# Minibinder variants against molybdopterin-guanine dinucleotide biosynthesis protein A

The target was molybdopterin-guanine dinucleotide biosynthesis protein A from Actinomycetaceae.

Target sequence: MVHTAIILAGGTARRLGGVSKPDYNVAGRRLLDIVLDELDMHNVPAERVVVVGPPTLSVPTGVRRVLEDPPYGGPLAGIGAGVDCLDLADSDLVAFGTCDAPLASRMYSQLVEAVNNDPTSDGAAPVTADAEHWIQYMHGVYRFGVLKNLVTERDRPFRSAFRHLNVATVSDCSNWCIDVDTPDDAYRLAEMLA

Starting binder sequence: QNYEGLDAAELYKALDAIYDAMLKDPDNAEAYLAEFKALFEVFMALGGLSERQKELANTLKHSITEDYKEIMAKLAKRNGLNQ

Modelled complex:
Amino acid sequence: MVHTAIILAGGTARRLGGVSKPDYNVAGRRLLDIVLDELDMHNVPAERVVVVGPPTLSVPTGVRRVLEDPPYGGPLAGIGAGVDCLDLADSDLVAFGTCDAPLASRMYSQLVEAVNNDPTSDGAAPVTADAEHWIQYMHGVYRFGVLKNLVTERDRPFRSAFRHLNVATVSDCSNWCIDVDTPDDAYRLAEMLA
Amino acid sequence: QNYEGLDAAELYKALDAIYDAMLKDPDNAEAYLAEFKALFEVFMALGGLSERQKELANTLKHSITEDYKEIMAKLAKRNGLNQ
């Protein structure tokens, strides 16, 4: 099972009216709260979630909030801050996620199965089911022992850390890892939640 | 650049190197992206590519395309070309 999830919650929803993205409401709930509810439904309760975001971001009781120092170091630095606050067993599974894709935890059972079926893998990640067919490392599940050694630096491409990883892939046939970037995306998310 | 005779692993390293070069020299990003796209077609035309090799190449293509958009947006703001 996924032991801990690290959720990147920094950023501004410029195409959604310029508000904090995790605070953007869809069907009366913040994107961040939708992410946290989905994580809990997939067996990652608040006490096993790390949110990477600014100190002004409200998080529920039990959720740990961290931030890379200095701030605004990019997603790789943010993931590094999340990993650095954890003290887990090497075999414990850690998931990455973002407020941009609040339904991504629906992939967790398939990703965990892929990891368990390949003991040599470092983790598993979704692949888009569309014609682009690319690996969504930001929504993957990884062994903590691997993440402890991950090179995380400011302003480096997120992909640069993954050149050393053996990541199994699982097709996201239901498009659960879809990003919410526009009002039309938000409308679609509201329908998927109904 | 002479890519004749390179195998999938060598071509993938070349794709990754072009991407890194674009990030280090963003004022010339358009030229790097054009070189990347040309080499990507050579890579994808190889016989015998595994599904893994295709996934990795597609992931590079997605990543460089997204970073190119960010670079071009920053250059447009710097030059006063607000769209």

Every structure and binding outcome described here was computed, and none was measured experimentally.

## 1. K13R and R52Q

With K13R and R52Q, predicted affinity was far lower than for the starting design, which remained the running best. Binder R52, in helix 3, had hydrogen-bonded to the backbone of target V167, whereas K13, in helix 1, had made no lasting contact. The candidate could not be placed reliably on the target. The shorter glutamine may have failed to reach V167, although neither mutation was tested alone.

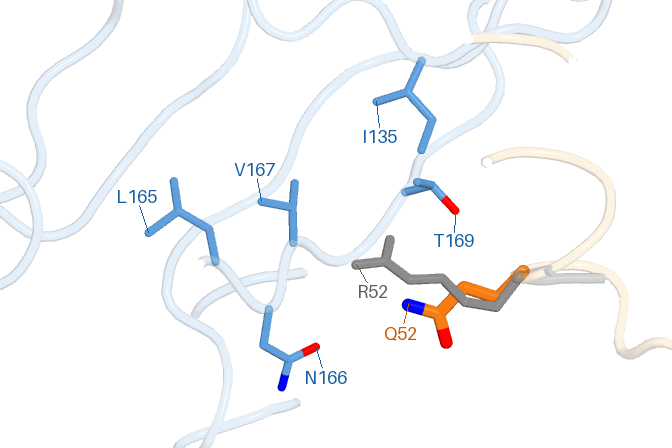
R52Q overlaid on the earlier pose near target I135, L165, N166, V167 and T169, with the old side chain gray, the new one orange and target residues blue. Dashes in these pictures mark polar contacts in a single prediction; the description keeps to bonds found in a majority of the models.

## 2. F40Y

F40Y left computed binding essentially unchanged and was not kept. Neither aromatic side chain at this helix 2 position engaged the target steadily, so the added hydroxyl apparently had no partner there. Elsewhere, binder S63 came to rest against target R159, while binder D20 lost its salt bridge to that arginine.

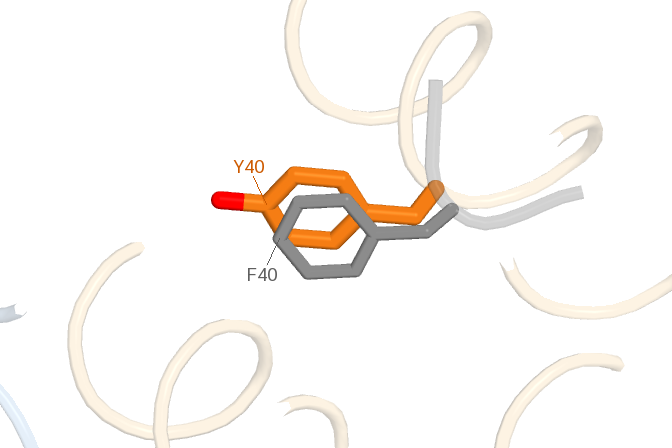
F40Y, with no target residue near enough to be drawn.

## 3. E51A and L56Y

E51A and L56Y, both in helix 3, gave a predicted gain, and this candidate became the running best. Binder L56 had only grazed target I135 and Y137. Tyrosine, which combines a broad ring with a hydroxyl, lay against I135 and hydrogen-bonded to the target backbone at L165 and V167. E51A removed only a marginal contact with target H133.

New hydrogen bonds also joined binder R52 to target N166 and binder H62 to target E132. The tyrosine offered the more visible explanation, but its effect was not separated from that of the alanine.

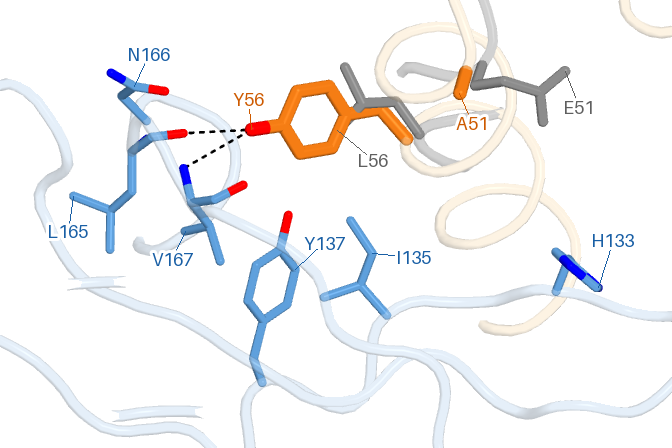
L56Y and E51A with target H133, I135, Y137, L165, N166 and V167.

## 4. D16E and N58K

Computed binding went down sharply with D16E and N58K, and both were discarded. In the running best, D16 in helix 1 had formed a salt bridge with target R163, and N58 in helix 3 had hydrogen-bonded to the backbone of target E132 and H133. No dependable binding mode was found for the candidate. Either longer side chain could have upset the spacing of these polar contacts.

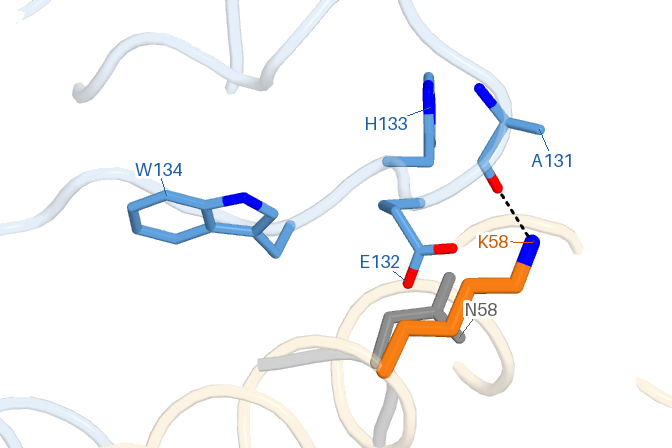
N58K beside target A131, E132, H133 and W134.

## 5. Y56E, N58F, H62V and D67E

The helix 3 mutations Y56E, N58F, H62V and D67E produced a large predicted loss, leaving the running best unchanged. Binder Y56, N58 and H62 had together engaged the target loop from E132 to I135, while binder D67 had no stable partner at this stage. The new complex was too uncertain to interpret. Removing a tyrosine ring, an amide and an imidazole at once plausibly loosened the hold on that loop, but no single mutation could be blamed.

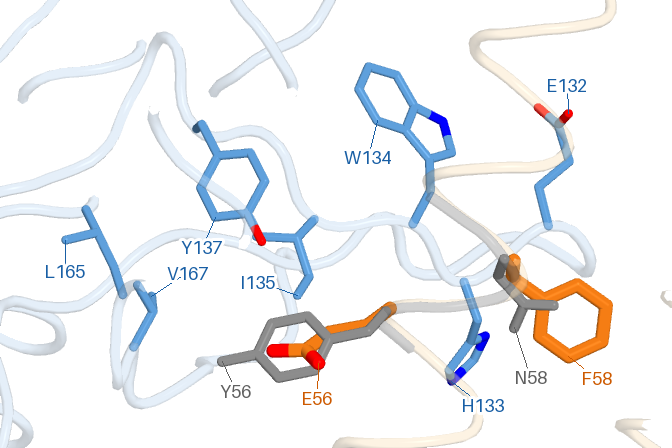
Y56E and N58F superimposed on the earlier pose, with target E132 to I135, Y137, L165 and V167.

## 6. E4S, D20E, E55I and Y56R

For E4S, D20E, E55I and Y56R, predicted affinity was higher, and all four were carried forward. In binder helix 1, D20 had lacked a steady partner, whereas the longer E20 formed salt bridges with target R156 and R163. In helix 3, I55 gave up the glutamate's contacts with target T169 but stayed against target V127 and I135, nonpolar neighbors suited to isoleucine.

Binder R56 exchanged the tyrosine's contacts for a hydrogen bond to the backbone of target R163, and binder loop position 4 made no contact in either form. The gain belonged to the set and did not show that every member helped.

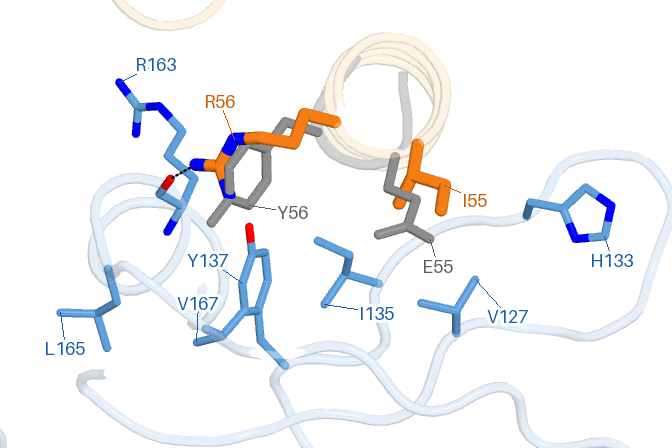
Y56R and E55I among target V127, H133, I135, Y137, R163, L165 and V167.

## 7. Y19Q and D67W

Y19Q with D67W lowered predicted affinity greatly, and the pair was dropped. Binder Y19, in helix 1, had leaned on target R163. In the running best, binder D67 now sat against target P157 and formed a salt bridge with target R159. The candidate had no credible placement. Glutamine removed an aromatic face, and tryptophan replaced a small acid with a bulky neutral ring, so either could have contributed.

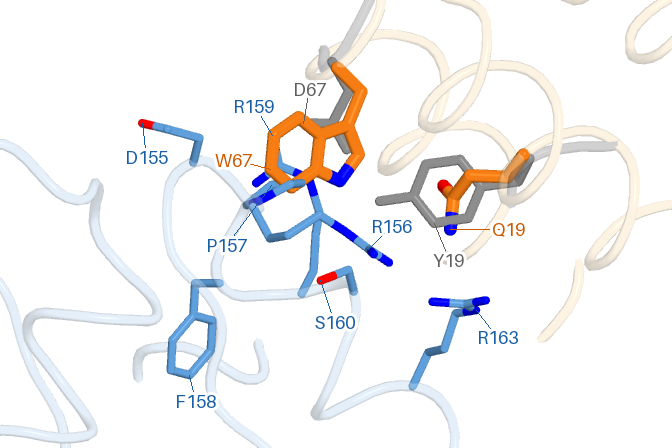
D67W and Y19Q laid onto the earlier pose, with target D155 to S160 and R163.

## 8. F40Y

On the current running best, F40Y made no appreciable difference to predicted affinity and was not adopted. Binder F40 had made no persistent contact, and Y40 merely brushed target E132. Binder K61 gained a salt bridge with E132, while binder N58 moved its hydrogen bond from the backbone of target E132 to that of H133. Position 40 thus appeared to tolerate either ring in both backgrounds.

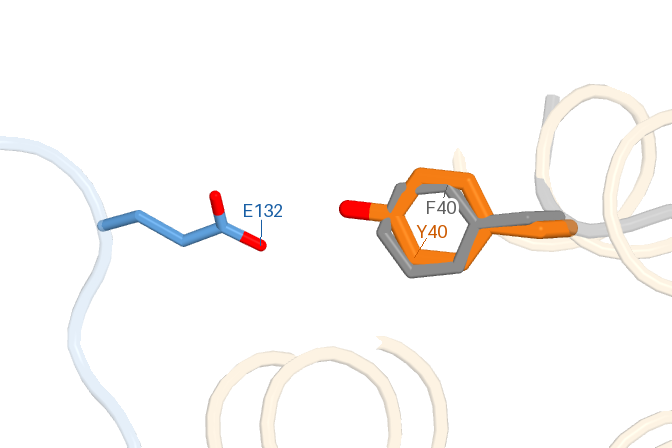
F40Y next to target E132.

## 9. E20Q and D67L

Combining E20Q and D67L sent computed binding steeply down, so the running best stood. Binder E20 had paired with target R156 and R163, and binder D67 with target R159. The replacements were similar in size but uncharged, and no trustworthy complex emerged. This suggested that the arginine-rich patch favored carboxylates, without showing which mattered more.

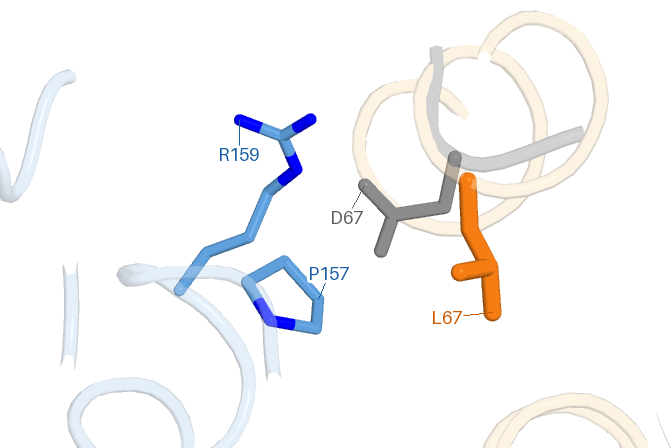
D67L overlaid on the earlier pose beside target P157 and R159.

## 10. E20L and D67V

E20L and D67V led to a large predicted loss and were not retained. Neither hydrophobic side chain could reproduce the salt bridges that the binder's acids had made to target R156, R159 and R163. The candidate's position on the target was unresolved, but the outcome implied that nonpolar surface did not compensate for the missing charges.

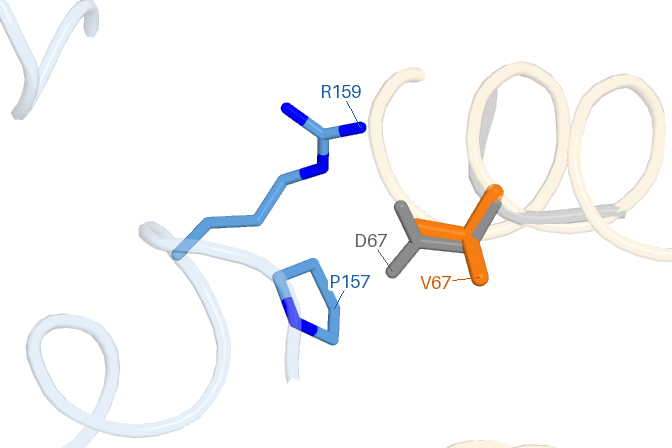
D67V superimposed on the earlier pose with target P157 and R159.

## 11. D67S

With D67S alone, predicted affinity was far lower, and aspartate was kept. Serine is small and polar but cannot form the salt bridge that binder D67 had made with target R159, and the bound arrangement became uncertain. Because binder E20 was untouched, this candidate isolated position 67. Loss of the aspartate might therefore have been enough to explain candidates 7, 9 and 10.

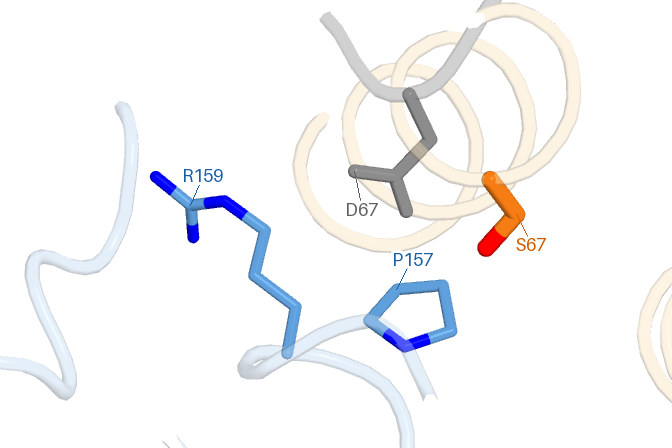
D67S facing target P157 and R159.

## 12. R56L

R56L, a return to the starting residue, raised computed binding substantially and was carried into the running best. Binder R56 had hydrogen-bonded to the backbone of target R163, whereas L56 only skimmed target I135. In binder helix 1, D16 gained contacts with target H164 and L23 met target S160, while E20 and L23 both let go of target R156.

Leucine's own contact did not explain so large a change. Removing a positive charge near the target's arginines may have let the binder settle more favorably.

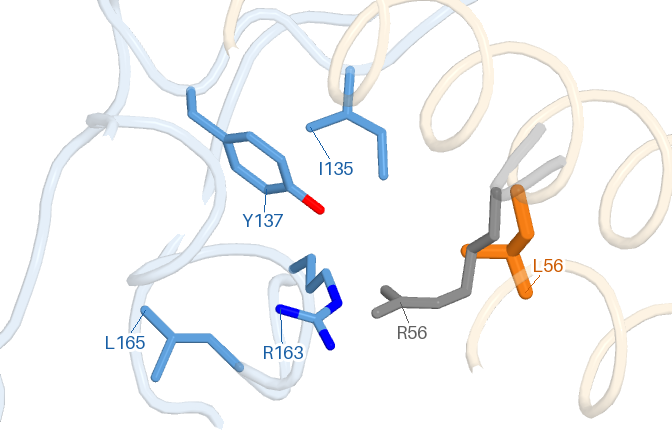
R56L with target I135, Y137, R163 and L165.

## 13. E20D, D27E, F43Y and Q83R

The candidate carrying E20D, D27E, F43Y and Q83R had lower predicted affinity and was set aside. Binder D20 preserved the salt bridge to target R163. Binder positions 27 and 83, in loops, and 43, in helix 2, had no regular target contact before or after. However, packing was lost between binder D16 and target H164, and between binder L23 and target S160. The shorter acid may have shifted helix 1, though indirect effects of the other mutations could not be excluded.

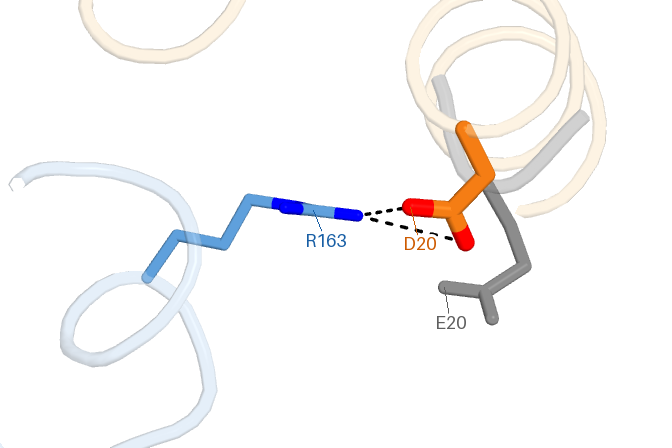
E20D beside target R163.

## 14. D67E

Computed binding went down with D67E, and the running best was retained. Binder D67 had nestled against target P157 and R159 and hydrogen-bonded to the backbone of R159 and S160. Glutamate kept only the P157 contact. Since the charge was the same, the extra methylene probably carried the carboxylate out of register with the backbone. The milder penalty than for serine, albeit in a different background, was consistent with both charge and length mattering.

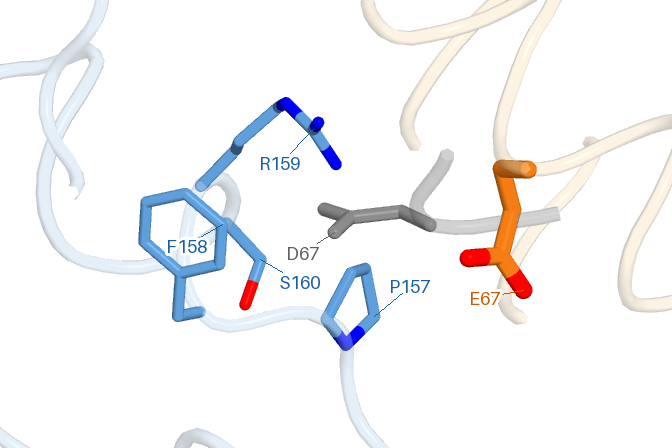
D67E with target P157, F158, R159 and S160.

## 15. H62F and S63Q

H62F and S63Q, adjacent in helix 3, resulted in a large predicted loss and were rejected. Binder H62 had touched both target W134 and R159, whereas F62 touched only W134. Binder Q63 maintained the serine's contact with R159 and added a hydrogen bond to its backbone. Binder D67 and E70 gained salt bridges to that arginine, but binder T59 lost its packing against target I135 and Y137. The larger side chains may have disturbed the seating of the helix in a way that new polar contacts could not offset.

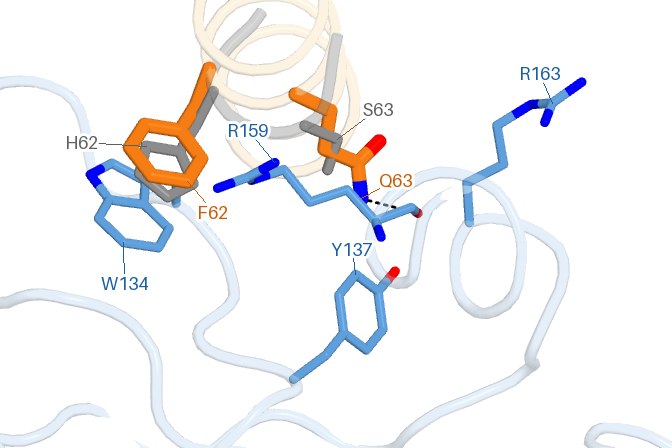
S63Q and H62F with target W134, Y137, R159 and R163.

## Best design and what the predictions favored

Candidate 12 ranked highest, with predicted affinity far above that of the starting design. It differed from the start by E4S, D20E, E51A and E55I.

Final binder sequence: QNYSGLDAAELYKALDAIYEAMLKDPDNAEAYLAEFKALFEVFMALGGLSARQKILANTLKHSITEDYKEIMAKLAKRNGLNQ

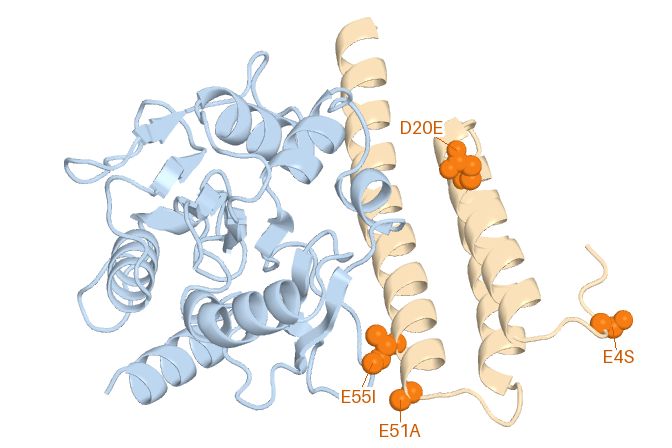
The whole final complex, with the target pale blue, the binder pale orange and side chains that differ from the start as orange spheres.

The predictions favored a binder that presented acids to the target's arginine-rich segment. The clearest preference was for aspartate at binder position 67, against target P157, R159 and S160. Binder D16 and E20 paired with target R163, supported by aromatic Y19 on R163 and nonpolar L23 on target P157 and S160, although these helix 1 positions were never varied singly.

Helix 3 carried most of the interface. In the best model, hydrophobic I55 covered target V127 and I135, and the short polar N58 and T59 bonded to the target backbone at H133 and I135. Binder H62 met target W134 and, with the small S63, target R159. At binder position 56, leucine was strongly preferred to arginine.

The predictions argued against neutralizing or lengthening binder D67 and against enlarging positions 62 and 63 together. Combinations that replaced binder R52, N58 or Y19 also fared poorly, while an added hydroxyl at position 40 brought no predicted benefit.